Client: A loop arginine stands out at this site on Toll-like receptor 5 from Lingula unguis, where it meets the light chain of my antibody Fv.

The target is: MEVESCHYDAYLIHGSFDKLVVEKVLKAVESHKIRCCYAPRDFKSTESTEANINEAVALSRCAVDFLSRNSIRENWCKHARELAVVKSIEVEDFVVIPAILDVKWSDLPYGYKARKTIQMDSQDFIPTLVKAIKGPTADPCYGELRSENENVKQENNLLRSENENLKAELQEMRQQLEDSNALIRQQKADMQKEVTFN

The starting design is: VH: QVQLQQSGPELVRPGVSVKISCKGSGYTFTNFTMHWVKQSHAESLEWIGVITASDGETNYNQKFKDKATMTVDISSSTAYLELARLTSEDSAIYYCARGQLFGFYLDYWGQGTLVTVSS VL: DIVMTQTPKFLLVSAGDKVTITCKASQSVHSYLTWYQQKPGQSPKLLIYYADNRYTGVPDRFTGSGYGTDFTFTISTVQAEDLAVYFCQQAATGVWTFGGGTKVEIK

The predicted pose of the binder on its target:
Amino acid sequence: MEVESCHYDAYLIHGSFDKLVVEKVLKAVESHKIRCCYAPRDFKSTESTEANINEAVALSRCAVDFLSRNSIRENWCKHARELAVVKSIEVEDFVVIPAILDVKWSDLPYGYKARKTIQMDSQDFIPTLVKAIKGPTADPCYGELRSENENVKQENNLLRSENENLKAELQEMRQQLEDSNALIRQQKADMQKEVTFN
Amino acid sequence: QVQLQQSGPELVRPGVSVKISCKGSGYTFTNFTMHWVKQSHAESLEWIGVITASDGETNYNQKFKDKATMTVDISSSTAYLELARLTSEDSAIYYCARGQLFGFYLDYWGQGTLVTVSS
Amino acid sequence: DIVMTQTPKFLLVSAGDKVTITCKASQSVHSYLTWYQQKPGQSPKLLIYYADNRYTGVPDRFTGSGYGTDFTFTISTVQAEDLAVYFCQQAATGVWTFGGGTKVEIK
């Protein structure tokens, strides 16, 4: 257990092109009395990027990794992520929290498929992230099973969506019989579109 | 289920202002953003801006900054678009569309409000 | 502002044909690219978000691909009800912009 208190509650790992959305998250998270390390604000210009990343990981209680298709490709994001993941294996109380923006399950870093992930476009993203940063409250499992279960749920949702697409397509085929009679109305709708423009 | 119901068509003279409403239902209004989009032609969509429903914070397309004012009324789950000093170039269909707080797409659209400015 | 150049402007196709629409951005929009469908007399409808994710309820004949500046939208086997104008839209910056649209008509 560290003798020195951490300077930050969470280090925010993000791609250079994700600044706009991450700054919105930063504002929301810090309003909950959480101190974040955010590179554009908190990195020292007098030190190398590597030195700043090493210090951010060392002085933070956890890391939040914002996963975008951009951030998984950037070399400094890869470096920060690898360092945070290693610390999470070596230090029991240090966790890495994957926050998913636009990365598919198949493209997640291998070690993240076993971790709890949070979808950024969910309406409860901030409460969930805040709870994860402040610490576990009877969280059932960190294991491969939890992350895989969440991604199996996403796969099941995709399959369920496809089944509902097929059901909706069947209903639309029934409606298309009706719409064969309505083809004339569709031609009239095209004429209505031109009324505004002519 | 999610619905965005817009106010009805407006026929106005040049120089007048108009205020369009968009009522959201079937979801928690304050957990989302509301966008406004202008369609002046069948192949012409222009983004006017976004308002965050929970706090009324706005971000406008600079092109519309002096033309459009977006507001929300949380108690009625209604977003408003006010268009000032109308000209014939403002004749268009105006849509509201729902966005996420931390996402980058518009998942539900209102039916559109036709604004016609006649000289 | 990021300019979205959409081609072609118009397609006349037969049912069963493959439709391909491209969208080019004037600078990188990463994956923050969305495809909408607007049928005659209707509002736009979300089809594809984040370049290649189908929205709930969207048939699998609709696909998207691309990253950065070059994006492709495909209808693998076009059906009569797919008659619409299709739009791309970027959200990578603080000002969202749309492509000029592609009108798809079915013979």

How do they fit together?

Consultant: The light chain gathers around that residue, Arg69, and nearby Leu101 and Asp102, while CDR-H3 covers a largely hydrophobic patch around Val21. All structures and outcomes here are computed predictions that only experiments could confirm. H: and L: mark the binder's heavy and light chains, target residues have no prefix, and numbering is sequential along each chain.

Client: What does L:Y50N do in CDR-L2?

Consultant: It ranks worse than the starting design, our incumbent. Asparagine keeps the backbone hydrogen bond to Arg69 and contact with Asp102, but loses the tyrosine's packing against Leu101. The binder shifts, L:Tyr32 also leaves Leu101, and H:Leu101 loses its backbone hydrogen bond to Lys24. A small amide probably covers the target's leucine poorly.

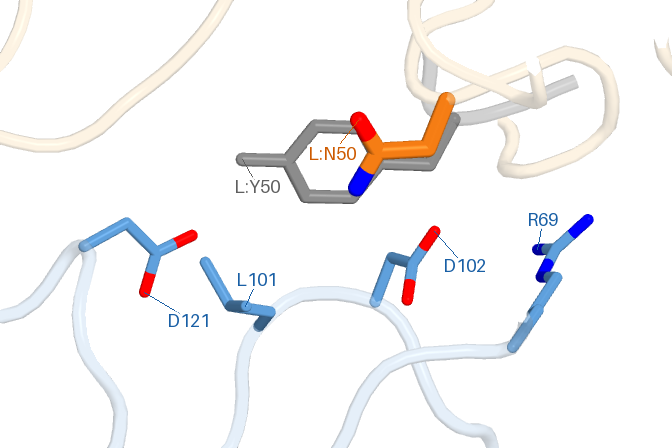
L:Y50N near Arg69, Leu101 and Asp102, with the old side chain gray, the new one orange and target residues blue. In every panel, a dashed line is a polar contact in that particular model; the text goes by what most predictions agree on, which may be fewer bonds.

Client: And L:H30Q in CDR-L1, with L:Y50M, L:D52W and L:N53W in CDR-L2?

Consultant: That mutant scores far below the incumbent and has no reliable placement. Originally L:His30 rests against Phe17, L:Asp52 forms salt bridges with Arg69 and Lys104, and L:Asn53 hydrogen-bonds to Lys104. Bulky, neutral tryptophans may suit those positive charges badly, though no mutation is isolated.

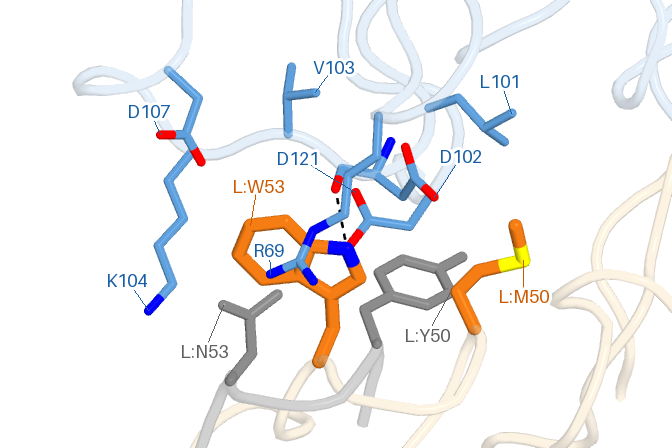
L:Y50M and L:N53W near Arg69, Leu101, Asp102 and Lys104.

Client: What about L:Y49A, in the framework?

Consultant: It ranks far worse. The tyrosine only grazes Asp121, yet with alanine the binding arrangement becomes uncertain. Direct contacts do not explain this; perhaps the ring supports neighbouring loops.

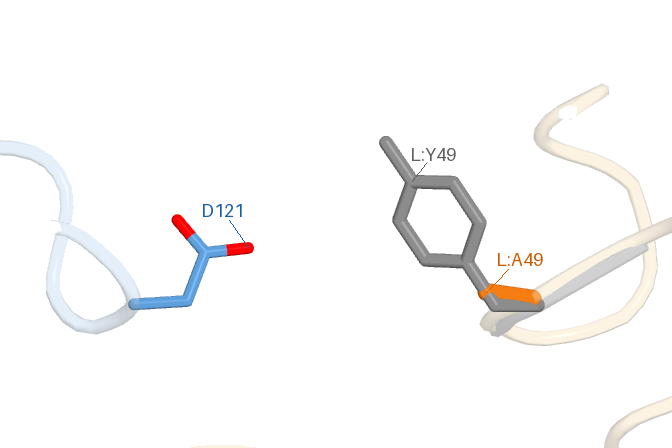
L:Y49A near Asp121, overlaid on the earlier pose.

Client: How does L:S31Y fare in CDR-L1?

Consultant: Far below the incumbent. Serine fits against Arg69 and hydrogen-bonds to Asp102. The mutant's contacts are uncertain, but a tyrosine ring plausibly crowds this spot and carries its hydroxyl too far out.

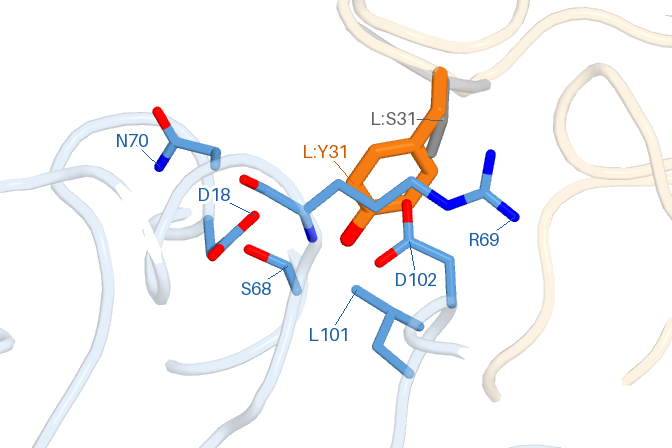
L:S31Y near Arg69, Asn70 and Asp102, overlaid on the earlier pose.

Client: Suppose H:F104Y in CDR-H3 comes with L:S31F, L:Y49H and L:Y50S?

Consultant: The combination ranks far worse, with no dependable fit. H:Phe104 ordinarily lies against Val21 and Leu101, which offer an added hydroxyl no polar side chain. The light chain also gives up the serine that bonds to Asp102 and a ring over Leu101, so several causes are possible.

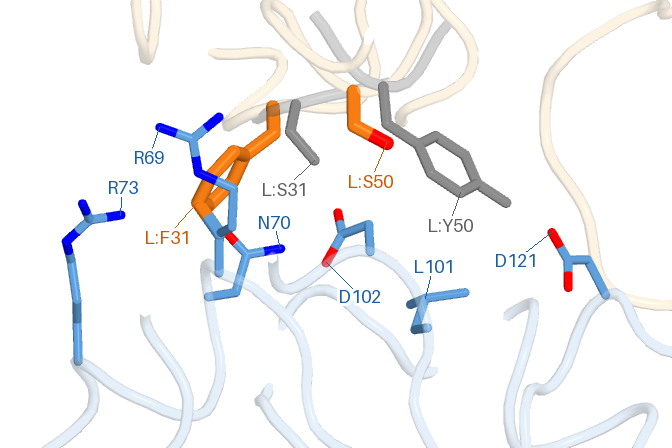
L:S31F and L:Y50S near Arg69, Leu101 and Asp102.

Client: What of L:H30Y, L:Y50W and L:D52W, plus L:G94K in CDR-L3?

Consultant: This mutant scores far below the incumbent, and its position on the target is unresolved. It enlarges the rings facing Phe17 and Leu101 and removes the acid serving Arg69 and Lys104, while L:Gly94 has no consistent contact to lose. Crowding and lost charge pairing could both contribute.

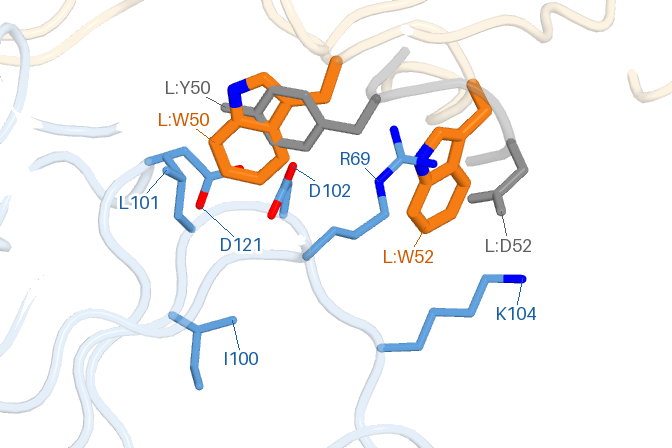
L:Y50W and L:D52W near Arg69, Leu101, Asp102 and Lys104.

Client: And H:L101Q and H:F104Y in CDR-H3, with L:Y32N in CDR-L1 and L:Y50F?

Consultant: They rank far worse and yield no trustworthy complex. In the incumbent, L:Tyr32 hydrogen-bonds to Asp18 while leaning on Leu101. Asparagine may be too short to do both, but its effect cannot be separated from the others.

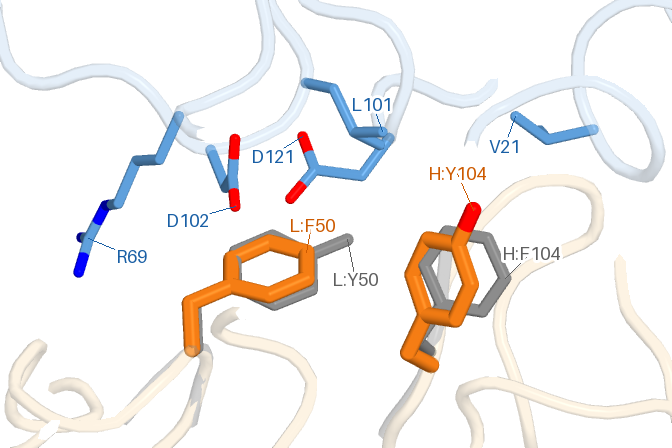
L:Y50F and H:F104Y near Val21, Arg69 and Leu101, overlaid on the earlier pose.

Client: How about L:S31T alone?

Consultant: It scores far below the incumbent. Threonine retains a hydroxyl that could serve Asp102, yet no convincing fit emerges. That suggests even an extra methyl group disturbs the loop or its seat beside Arg69.

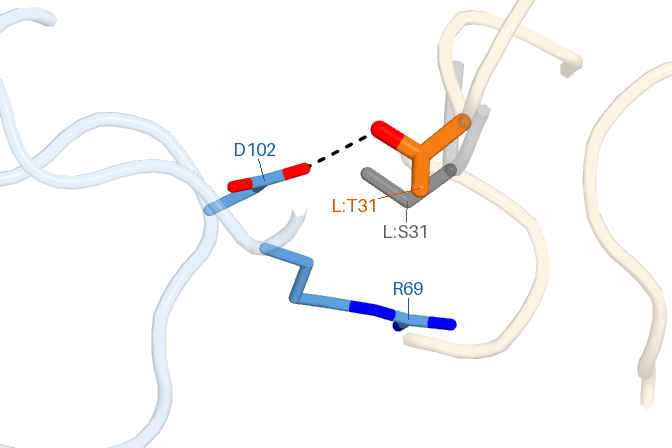
L:S31T beside Arg69 and Asp102.

Client: What happens with H:N31H in CDR-H1?

Consultant: It ranks about level, so the incumbent stays. Asparagine sits against Gln123 and hydrogen-bonds to it, whereas histidine merely brushes it. The binder also shifts and loses the H:Leu101 backbone bond to Lys24, so neither bond appears essential.

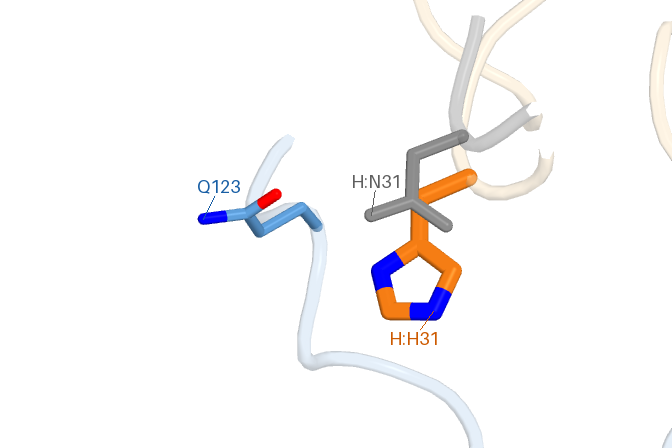
H:N31H beside Gln123.

Client: And H:L101R?

Consultant: That ranks far worse, leaving the docking uncertain. The leucine bonds to Lys24 through its backbone, which arginine could also do, so that contact offers no explanation. Repulsion between the new positive charge and Lys24 is one possibility.

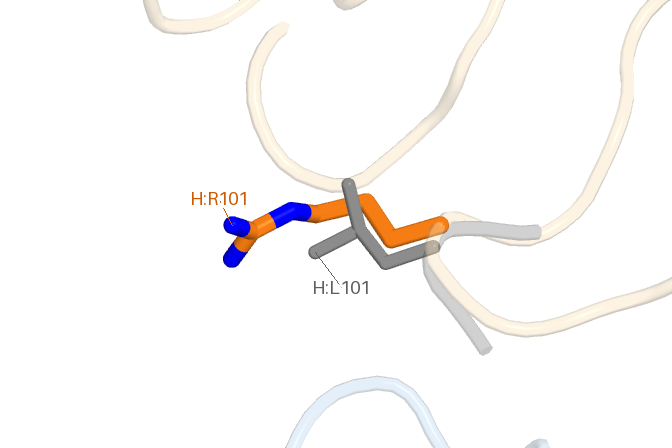
H:L101R overlaid on the earlier pose, with no target residue near enough to draw.

Client: Where does H:Y105V, in CDR-H3, land?

Consultant: Far below the incumbent. Tyrosine hydrogen-bonds to Asp121, and valine has neither its reach nor its hydroxyl. Either loss could matter, though the mutant's own contacts cannot be read reliably.

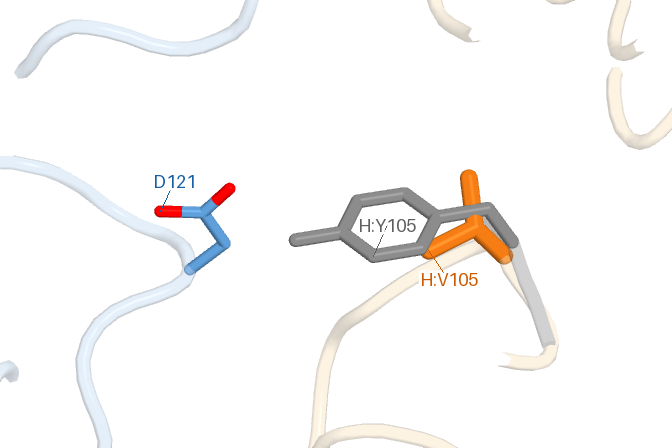
H:Y105V near Asp121, overlaid on the earlier pose.

Client: What about H:N31L, H:F104Y and L:S31L, with L:T93I in CDR-L3?

Consultant: Together they rank far worse, without a credible binding arrangement. The leucines cannot reproduce the side-chain hydrogen bonds to Gln123 and Asp102, and L:Thr93 has no stable contact beforehand. The single mutants make L:S31L a likely contributor, without proving it.

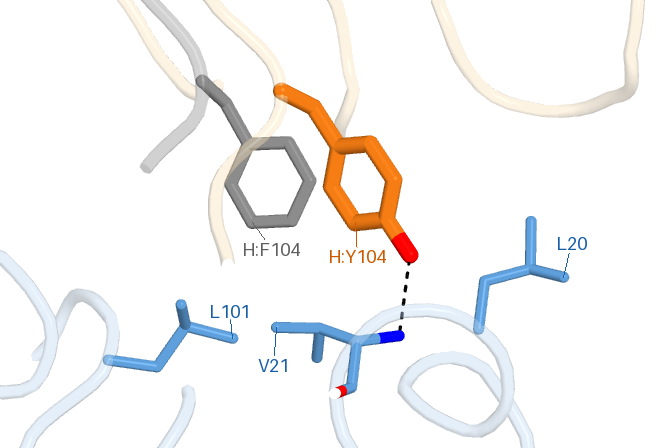
H:F104Y near Leu20, Val21 and Leu101.

Client: What does L:A92G do in CDR-L3?

Consultant: It scores above the incumbent and replaces it. Alanine only skims Leu20, and glycine only skims Phe17, but the binder shifts and L:Tyr32 gains packing against Asp102. The benefit is probably indirect: removing a methyl group or freeing the backbone may let neighbours settle closer.

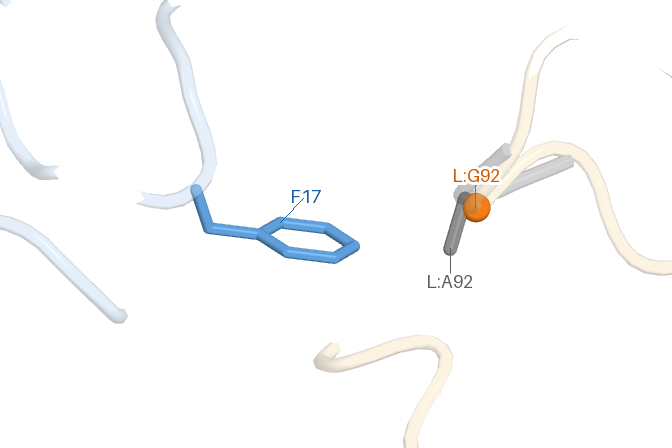
L:A92G near Phe17.

Client: On that background, how do H:F32V in CDR-H1, H:L101I, H:F102Y and L:Y32R fare?

Consultant: The mutant ranks better, and all four mutations carry forward. L:Arg32 gives up the tyrosine's packing on Leu101 and Asp102, but replaces its hydrogen bond to Asp18 with a salt bridge. It stays against Phe17 and now hydrogen-bonds to that residue's backbone. H:Tyr102 covers the same patch as the phenylalanine: Val21, Lys24, Val25, Met120, Phe125 and Ile126.

Meanwhile, H:Val32 scarcely reaches Gln123, where the old ring rested, H:Ile101 lacks the backbone bond to Lys24, and L:Asn53 loses its bond to Lys104. The new charge pair may outweigh these losses, but credit belongs to the set.

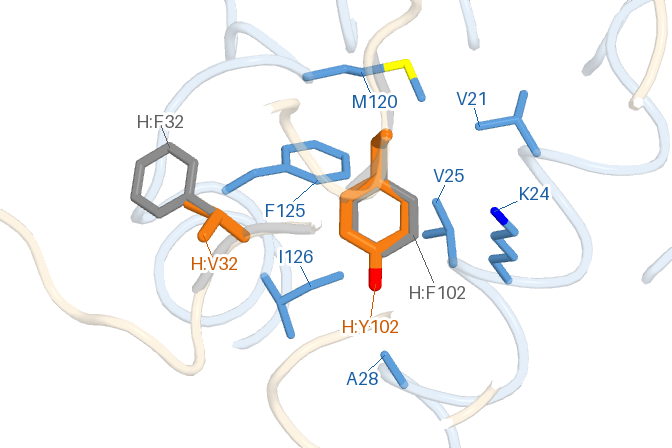
H:F102Y and H:F32V with Val21, Lys24, Met120 and Phe125, the old binder overlaid on the new pose.

Client: And H:I101D, H:Y105N and L:Y50W, with L:V29W in CDR-L1?

Consultant: They score far below the new incumbent, with no well-defined placement. H:Ile101 and L:Val29 make only glancing contact with Lys24 and Phe17 respectively, but H:Tyr105 both bonds to and rests against Asp121, and L:Tyr50 covers Leu101 and Asp102. Disturbing those tyrosines, or crowding CDR-L1, could outweigh any attraction between the new aspartate and Lys24.

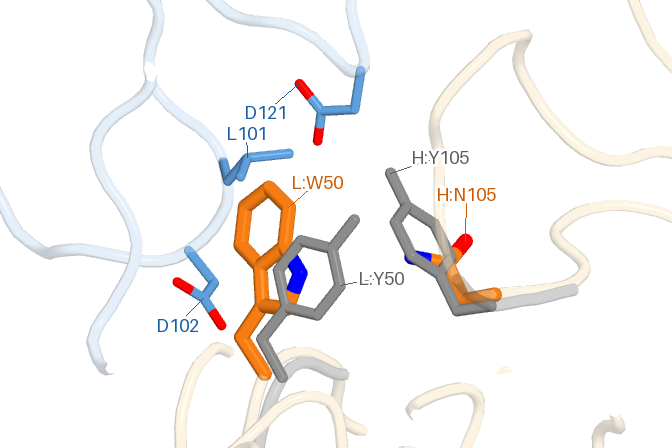
L:Y50W and H:Y105N near Leu101, Asp102 and Asp121.

Client: How does H:Q100N do in CDR-H3?

Consultant: It ranks better and becomes the incumbent. Glutamine lies against Asp121; asparagine keeps that contact and adds a hydrogen bond to the Asp121 backbone. The binder shifts, and H:Ile101 now nestles against Lys24. Being one methylene shorter seems to position the amide more favorably.

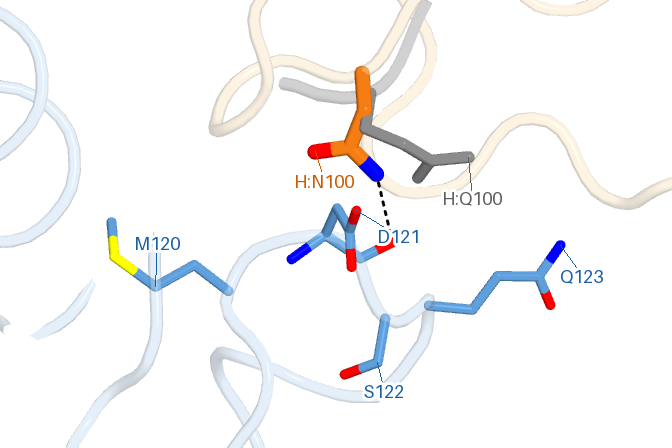
H:Q100N near Met120, Asp121, Ser122 and Gln123.

Client: Which design is best overall?

Consultant: The one carrying L:A92G, H:F32V, H:L101I, H:F102Y, L:Y32R and H:Q100N. It ranks far better than the start, with a confidently predicted interface.

Its sequence is: VH: QVQLQQSGPELVRPGVSVKISCKGSGYTFTNVTMHWVKQSHAESLEWIGVITASDGETNYNQKFKDKATMTVDISSSTAYLELARLTSEDSAIYYCARGNIYGFYLDYWGQGTLVTVSS VL: DIVMTQTPKFLLVSAGDKVTITCKASQSVHSRLTWYQQKPGQSPKLLIYYADNRYTGVPDRFTGSGYGTDFTFTISTVQAEDLAVYFCQQAGTGVWTFGGGTKVEIK

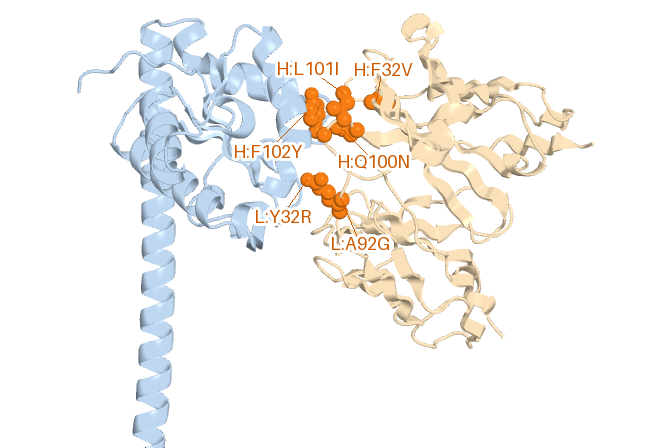
The whole final complex, with the target pale blue, the binder pale orange and side chains that differ from the start as orange spheres.

Client: So what does this target want from a binder?

Consultant: The predictions favor aromatic rings on its hydrophobic surfaces: H:Tyr102 over the patch around Val21 and Phe125, H:Phe104 against Val21 and Leu101, and L:Tyr50 over Leu101. Around them, they favor complementary charges, with L:Arg32 facing Asp18 and L:Asp52 facing Arg69 and Lys104. The evidence for H:Tyr102, H:Phe104 and those charges rests on contacts and combined mutations.

Single mutants support closely fitted hydrogen-bonding groups, namely L:Ser31 for Asp102, and H:Asn100 and H:Tyr105 for Asp121. They also favor L:Gly92 and L:Tyr49, despite little direct contact, while H:Asn31 tolerates histidine.

The predictions argue against enlarging L:Ser31, even to threonine, swapping L:Tyr49, L:Tyr50 or H:Tyr105 for small side chains, or putting arginine where H:Ile101 meets Lys24.